The surface this binder covers is mostly helical. Leucine and methionine side chains form a greasy patch, flanked by acidic glutamates on one side and by basic arginine and lysine, with a phenylalanine among them, on the other. It belongs to the co-chaperone protein HscB homolog from Betaproteobacteria, a family that helps an Hsp70-type chaperone in building iron–sulfur clusters. The binder is a minibinder of 80 residues, and two of its helices lie against the target. All structures here are computer models, and every effect on binding is a computed prediction, not a laboratory measurement.

Target sequence: MSLNFFTLLQLPETFTIDLKKLDQHYQSIQKEIHPDRFASLADEEKIASIKKTAEVNDAYQTLKSPIRRAEYLLYLYDMNIHDEKNMAVPQDFLMQQMEWREELETHKQNKEALEKLASDIQKNKNEIMSQLPGFFEKKSNLHDAIKVTRELNFIEKIEQHINDALIEII

Starting binder sequence: MISEEEEEEEELMKIMLELFREVKRLYKKLEELEEKLEELKESGDDDDEEAVKILEKQIEVVEKEMSALFQEWLELEMNQ

Predicted complex (target, then binder):
């Protein structure tokens, strides 16, 4: 049995996981290992507890997000989406990203327009994300999983830019 | 007041918007060239062989320019 984020949180190593079990296992493990329970112990044991708590938090945040979970699974399969050879994206996808960036700049002072743009992007993101489970069901489709996961990372970047613009509007 | 970081982000956005404006210009030019090429091929006139080669070369040049701009935009987006 390999030690990884799935085994740490007591979940099967699959893309589709039970999110309620994820939350329950995370909370239970954190109660057992949190450094507050070791306050009277030697410094070495407190440091180890702090590192373990951080690792469990990292595992939880990774597996909770479908995109981070997909990246992590691909990493476990030695398929890194950030490799230079995997950087090609379809031109029509890039045109869409460019158009969304232009819409953001045009509307950066218009809260209602930005919220509509964010909603349109979220709908597109959800459609793309819906493909992920299928690509992990067959190992032969993992190259498609890489492409889709990389596209989702681009979409997350524009989502962050929009959120930043919305925060600047009071 | 604009911080130094905000000024850098605004300059980056200007560059990315200029890249997209140029991509849109090239895309329109590419459509015009492809339409002209299609018209020449539909005529079926063998005497137009040199004109077809010229248009095909122009299309190739535009496609190379667009690909370079896509790559430049992508690099700016990924390094943020």
């Amino acid at each position: 049995m390999s030690l990884n984020f799935f085994t740490l949180l007591q979940l099967p190593e699959t893309f589709t996981i039970d999110l309620k079990k994820l939350d329950q296992h995370y909370q239970s493990i954190q109660k057992e290992i949190h450094p507050d329970r070791f306050a009277s112990l030697a410094d070495e044991e407190k440091i180890a507890s702090i590192k373990k708590t951080a690792e469990v938090n990292d595992a939880y945040q990774t597996l909770k997000s479908p995109i981070r979970r997909a990246e992590y699974l691909l990493y476990l399969y030695d398929m890194n989406i950030h490799d230079e050879k995997n950087m090609a994206v379809p031109q029509d996808f890039l045109m869409q990203q460019m158009e969304w960036r232009e819409e953001l700049e045009t509307h950066k002072q218009n809260k209602e327009a930005l919220e509509k743009l964010a909603s349109d992007i979220q709908k597109n993101k959800n459609e793309i994300m819906s493909q992920l489970p299928g690509f992990f069901e067959k190992k032969s489709n993992l190259h498609d999983a890489i492409k889709v996961t990389r596209e989702l990372n681009f979409i997350e970047k524009i989502e962050q830019h929009i959120n930043d613009a919305l925060i600047e509007i009071i | 007041m604009i911080s130094e970081e905000e000024e850098e982000e605004e300059e980056l956005m200007k560059i990315m918007l200029e890249l997209f404006r140029e991509v849109k210009r090239l895309y329109k030019k590419l459509e015009e060239l492809e339409e002209k090429l299609e018209e020449l091929k539909e005529s079926g006139d063998d005497d137009d062989e040199e004109a077809v080669k010229i248009l095909e070369k122009q299309i190739e040049v535009v496609e190379k320019e667009m690909s370079a701009l896509f790559q430049e935009w992508l690099e700016l987006e990924m390094n943020q």

In the starting model, the binder's helix 1 sets Leu17 against target Glu102 and Glu105, Phe20 against Met95, Met98, Glu99 and Glu102, and Val23 against Met95 and Met98. Met13 rests on Arg101 and Glu105, while Lys24 forms a salt bridge with Glu102. From helix 2, Phe70 covers Gln91, Leu94, Met95 and Met98, and Trp73 covers Leu94, Gln97, Met98 and Arg101. Leu74 and Met78 reach Phe154, and Glu77 pairs with Arg101. This design is the first reference; each step changes the current reference, which is replaced only when a variant ranks higher.

Step 1. F20H and K24I fall on helix 1, and E77F on helix 2. What happens when all three are made together?
Result: The triple variant ranks far lower, and the reference stays. The model no longer places the binder with confidence, so its new contacts cannot be read. At stake are Phe20's hydrophobic packing and two salt bridges, Lys24 to target Glu102 and Glu77 to target Arg101. Losing both charge pairs may contribute, but the step cannot separate the three substitutions.

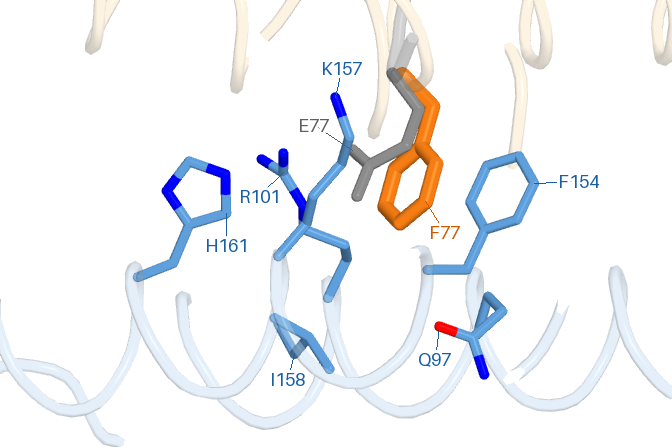
Close-up of E77F laid onto the earlier design's pose, with the old side chain gray, the new one orange and target residues including Arg101, Phe154 and Lys157 blue. Throughout, dashed lines are the polar contacts of just the one model drawn; the discussion ignores those that don't recur across predictions.

Step 2. F20Y adds a hydroxyl group to the aromatic ring in the middle of helix 1. Does it matter?
Result: Hardly at all; the variant is predicted to bind about as well as the reference, which stays. Tyr20 meets the same four target residues as Phe20: Met95, Met98, Glu99 and Glu102. Presumably the aromatic ring supplies most of what this position needs.

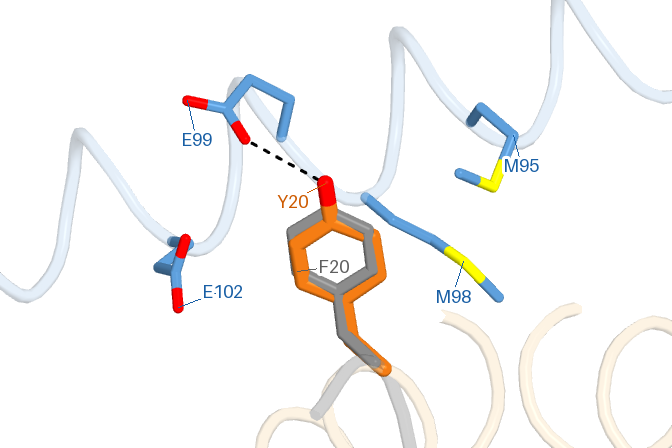
Close-up of F20Y beside target residues Met95, Met98, Glu99 and Glu102.

Step 3. V23L enlarges a helix 1 side chain, F70Y adds a hydroxyl on helix 2, and E77D shortens an acid there. Can the interface take all three?
Result: In silico the combination underperforms badly, so the reference is kept. Again no reliable placement emerges. Val23 and Phe70 both lie over target Met95 and Met98, where extra bulk or polarity could disturb a close fit, while Asp77 keeps the charge on a shorter side chain. Which change does the harm remains unknown.

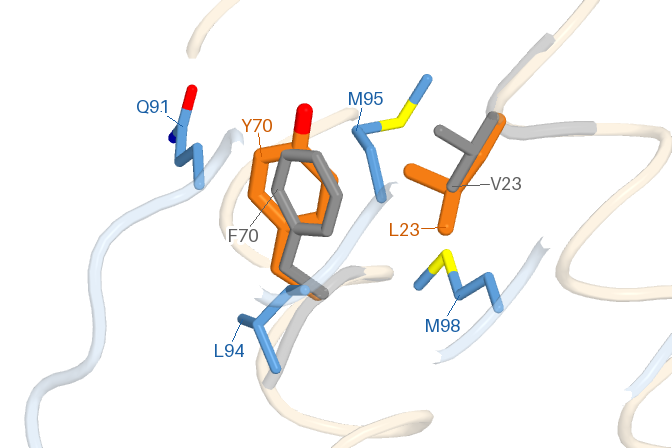
Close-up of F70Y and V23L laid onto the earlier design's pose, near target residues Gln91, Leu94, Met95 and Met98.

Step 4. F20Y returns, now with L74A and E77K on helix 2. How does this set fare?
Result: The modelled interface deteriorates greatly, and the reference is unchanged. The binder's position is uncertain once more. F20Y was neutral alone, so suspicion falls on the other two: Ala74 offers less surface to target Phe154, and Lys77 brings positive charge towards Arg101 and Lys157. The step does not tell them apart.

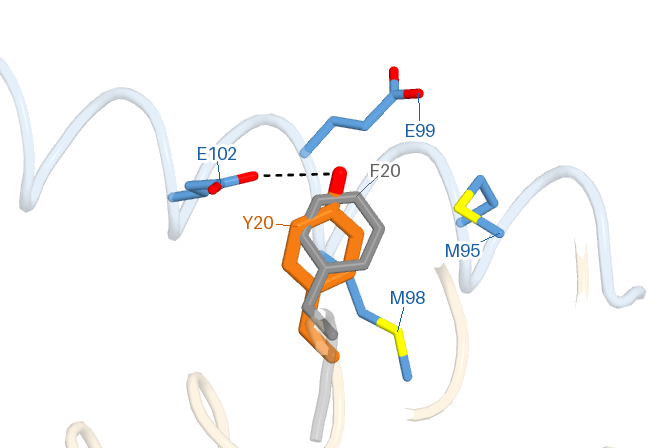
Close-up of F20Y with target residues Met95, Met98, Glu99 and Glu102.

Step 5. K24L, alone, swaps a positive charge on helix 1 for a greasy side chain. Is that a fair trade?
Result: No; it is predicted to weaken binding severely, and the reference holds. The salt bridge with target Glu102 disappears, and Leu24 makes only slight contact with Met98. The whole pose shifts: Met13 loses Arg101 and Leu17 loses Glu102, although Tyr27 gains Met95 and Glu77 gains a hydrogen bond to His161. The likely reason is that leucine cannot answer the glutamate's negative charge.

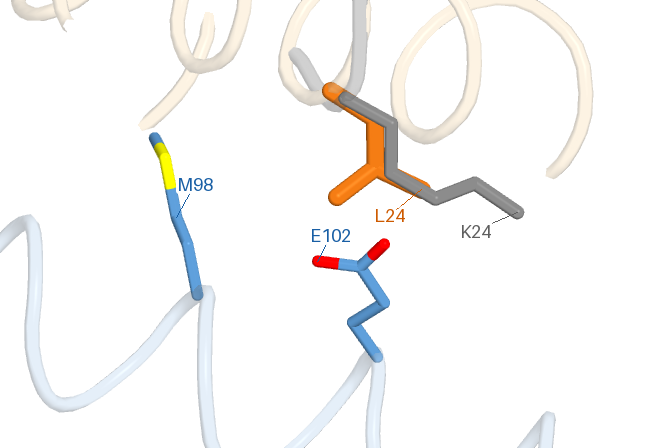
Close-up of K24L, with the old binder laid onto the new pose, beside target residues Met98 and Glu102.

Step 6. L74M puts a longer, more flexible hydrophobic side chain on helix 2. What does the extra reach do?
Result: The modelled interface improves, and this variant becomes the reference. Leu74 touched only target Phe154; Met74 touches Val89, Leu94 and Phe154. Nearby, Met78 gains contact with Lys157, and Glu6 no longer lies close to the like-charged Glu168. Wider hydrophobic contact is a plausible cause.

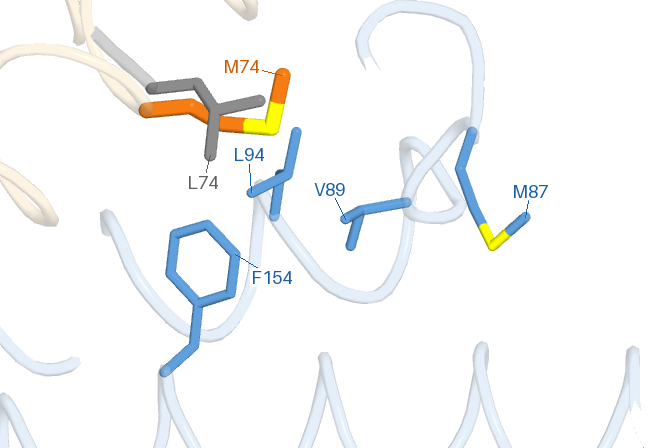
Close-up of L74M with target residues Met87, Val89, Leu94 and Phe154.

Step 7. E63S removes a negative charge from helix 2, away from the target. Does the interface notice?
Result: Barely, if at all; the variant ranks level with the reference, which remains. Neither Glu63 nor Ser63 has a steady target contact, which fits the flat outcome. Elsewhere Gln80 gains His161 and Val23 loses Met95, with no clear net effect.

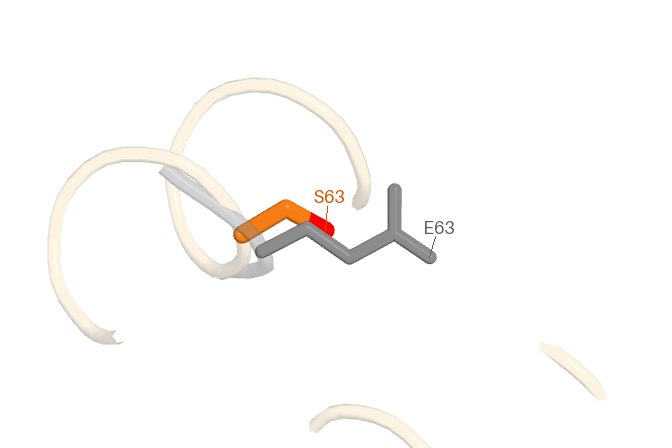
Close-up of E63S, where no target residue is close enough to be drawn.

Step 8. With Met74 now in place, F20Y is made alone again. Does the new background change its effect?
Result: It does not; predicted binding is essentially unchanged, and the reference stays. Tyr20 keeps all four of Phe20's neighbours, Met95, Met98, Glu99 and Glu102, again suggesting that either aromatic ring serves.

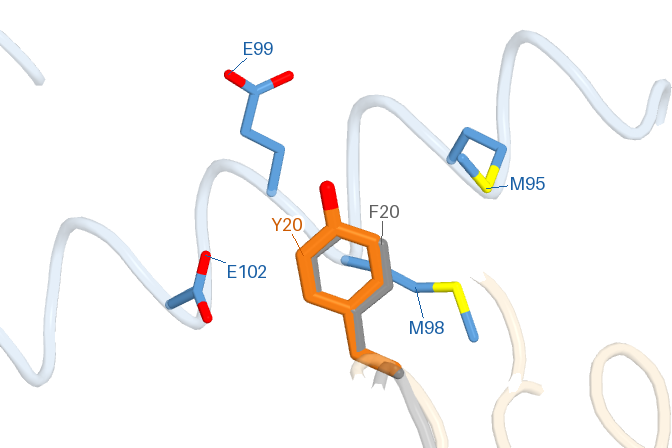
Close-up of F20Y near target residues Met95, Met98, Glu99 and Glu102.

Step 9. S67N and E77Y change helix 2, and Q80H changes the chain's last loop. What do they do together?
Result: The trio ranks lower, a plain loss though not a collapse, and the reference is retained. Asn67 keeps Ser67's hydrogen bond to target Gln91. Tyr77 still packs on Phe154 and Lys157 and its side chain bonds to the backbone of Phe154 and Ile158, but the salt bridge with Arg101 is gone. His80 loses a backbone hydrogen bond to Lys157. Those losses may outweigh the gains, though no single substitution can be blamed.

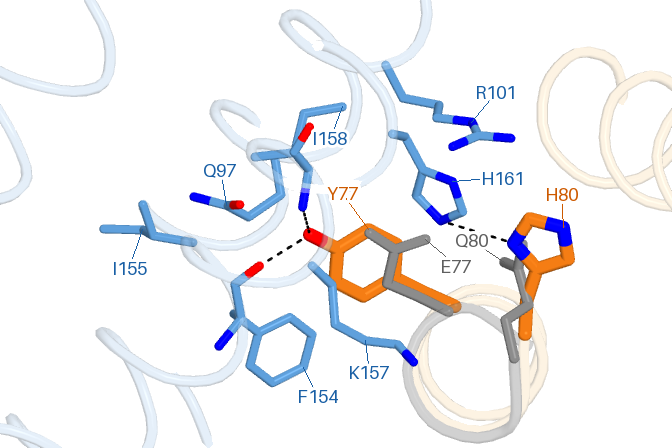
Close-up of E77Y and Q80H with target residues including Arg101, Phe154, Lys157 and His161.

Step 10. M13I and L30R alter helix 1, while E77N takes the charge off helix 2. Which way does the balance tip?
Result: Upward; the triple variant outperforms the reference in silico and replaces it. The contacts do not explain why. Ile13 keeps target Arg101 and Glu105, Arg30 only grazes Gln91, and Asn77 gives up the salt bridge with Arg101, keeping light contact with Phe154 and Lys157. Trp73 also loses Arg101, and Met78 loses Phe154. The gain belongs to the set, not to any one member.

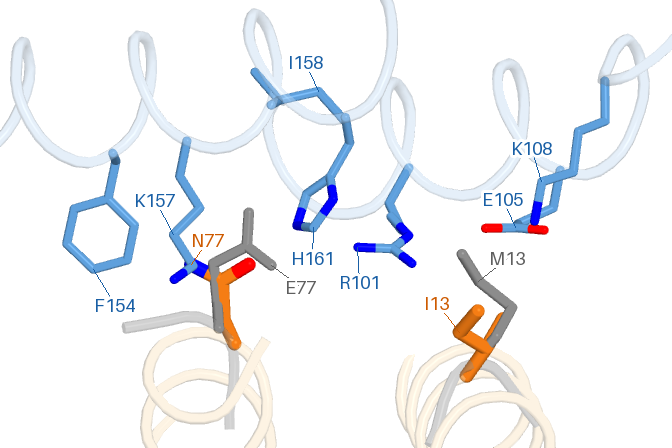
Close-up of E77N and M13I with target residues including Arg101, Glu105, Phe154 and Lys157.

Step 11. F20Y is made alone in this newer background. Does tyrosine now find an advantage?
Result: No clear one; the two designs are predicted to bind about equally, and the reference stands. Tyr20 keeps every contact of Phe20 and adds a hydrogen bond to target Glu99. That bond brings no visible benefit, perhaps because the polar groups lose water in making it.

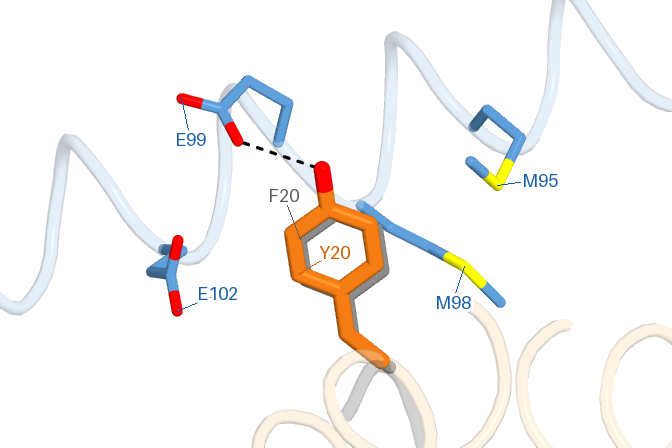
Close-up of F20Y with target residues Met95, Met98, Glu99 and Glu102.

Step 12. F20Y is joined by F70M and W73L, which replace two aromatic side chains on helix 2. Can flexible or smaller hydrophobic groups stand in?
Result: Not in this combination, which is predicted to weaken binding greatly; the reference is kept. Met70 holds only Gln91 and Met95, losing Leu94 and Met98. Leu73 swaps Gln97 for Leu94, and the pose shifts. Since F20Y alone is neutral in this same background, the loss of aromatic surface on helix 2 is the likelier problem, but F70M and W73L are not separated.

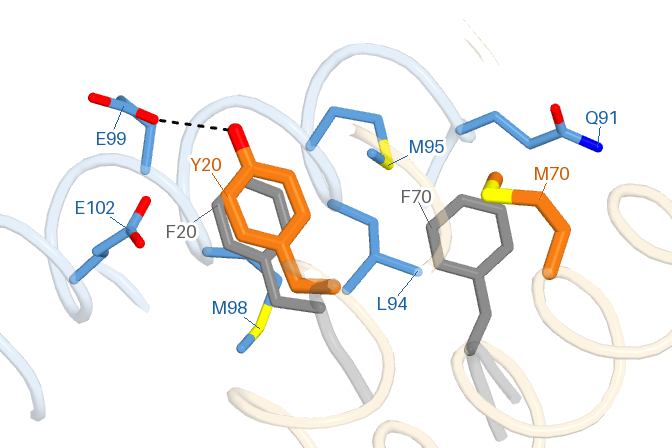
Close-up of F20Y and F70M with target residues including Gln91, Leu94, Met95, Met98 and Glu99.

Step 13. L17E places an acid on the target-facing side of helix 1. What does this one substitution do?
Result: It causes a large predicted loss, and the reference is unchanged. Leu17 had packed on target Glu102 and Glu105; Glu17 instead sits near Glu105 with the same negative charge. Repulsion, along with lost hydrophobic contact, probably accounts for the drop. Trp73's regained contact with Arg101 does not make up for it.

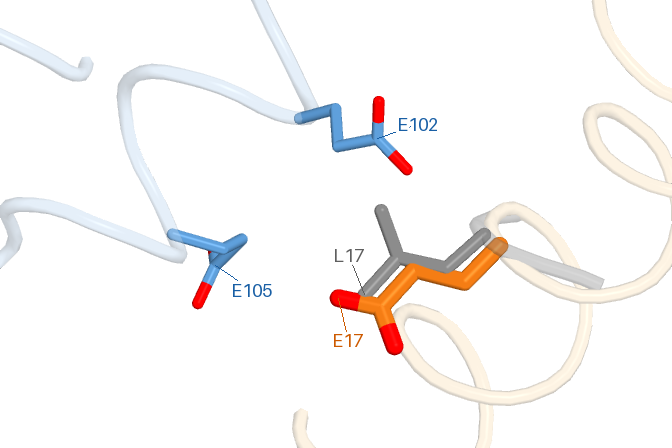
Close-up of L17E beside target residues Glu102 and Glu105.

Step 14. V23A trims a helix 1 side chain. Is the lost bulk missed?
Result: Apparently not; the variant ranks about even with the reference, which stays. Ala23 still meets target Met95 and Met98, although Phe20 loses Met95. A small hydrophobic group seems to be enough here.

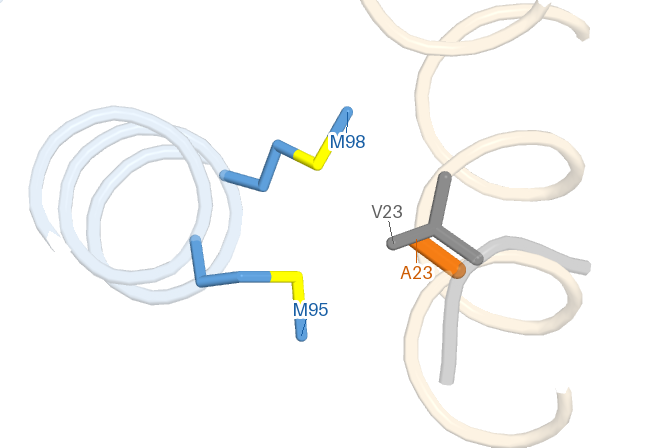
Close-up of V23A with target residues Met95 and Met98.

Step 15. I13V trims helix 1, while D47S and F70L change helix 2. Does this gentler set hold up?
Result: It does, with predicted binding much the same, so the reference is not replaced. Val13 keeps target Glu105 but loses Arg101. Residue 47 has no steady target contact before or after. Leu70 keeps Gln91, Leu94 and Met98, losing only Met95, so enough hydrophobic cover probably remains.

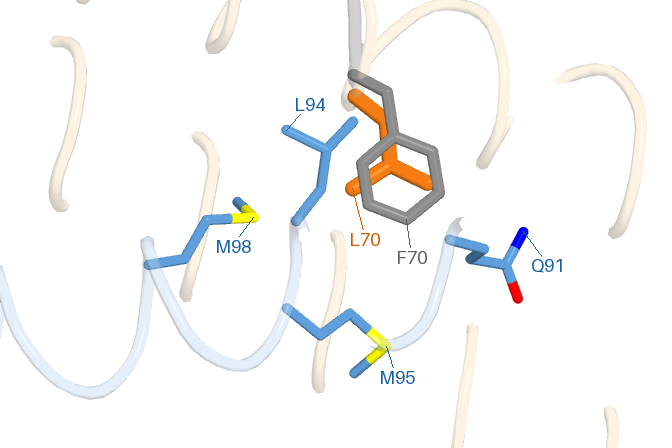
Close-up of F70L with target residues Gln91, Leu94, Met95 and Met98.

The best design overall is the variant from step 10, which carries L74M, M13I, L30R and E77N. It ranks far higher than the starting design, and its modelled interface is confident.

Final binder sequence: MISEEEEEEEELIKIMLELFREVKRLYKKREELEEKLEELKESGDDDDEEAVKILEKQIEVVEKEMSALFQEWMELNMNQ

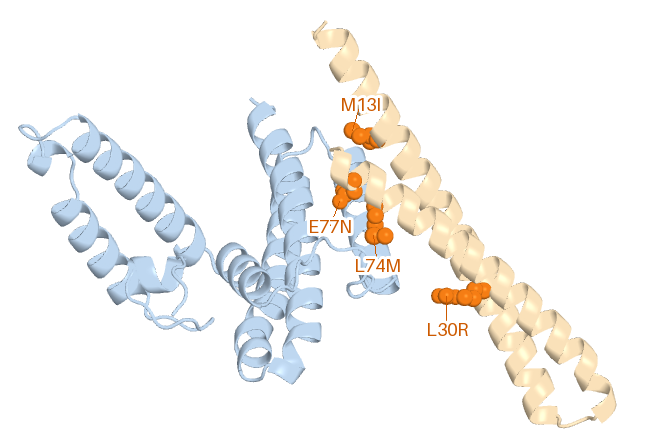
The whole final complex, with the target pale blue, the binder pale orange and the side chains that differ from the start shown as orange spheres.

What does this target want from a binder? The predictions favor a hydrophobic core with well-placed charge at its edge. Position 17 needs a hydrophobic side chain, because an acid there faces target Glu102 and Glu105. Position 24 should stay positive to pair with Glu102; leucine alone is costly. Position 20 suits phenylalanine or tyrosine equally, over Met95 and Met98. Position 23 accepts valine or alanine, while leucine has appeared only within a failed set.

On helix 2, methionine is favored over leucine at position 74, where it reaches Leu94 and Phe154. Position 70 calls for hydrophobic cover: phenylalanine serves, and leucine is tolerated in a neutral set, whereas tyrosine and methionine appear only in sets that fail. Tryptophan is the safer choice at 73, though its replacement was never tested alone. Isoleucine at 13 belongs to an improved set, and valine there to a neutral one.

Position 77 stays open. Asparagine belongs to the improved set, while phenylalanine, aspartate, lysine and tyrosine all belong to losing ones, so the salt bridge with Arg101 looks dispensable in at least one background. Above all, the predictions advise against placing acids beside the target's glutamates, giving up the Lys24 pairing, or changing several core contacts at once.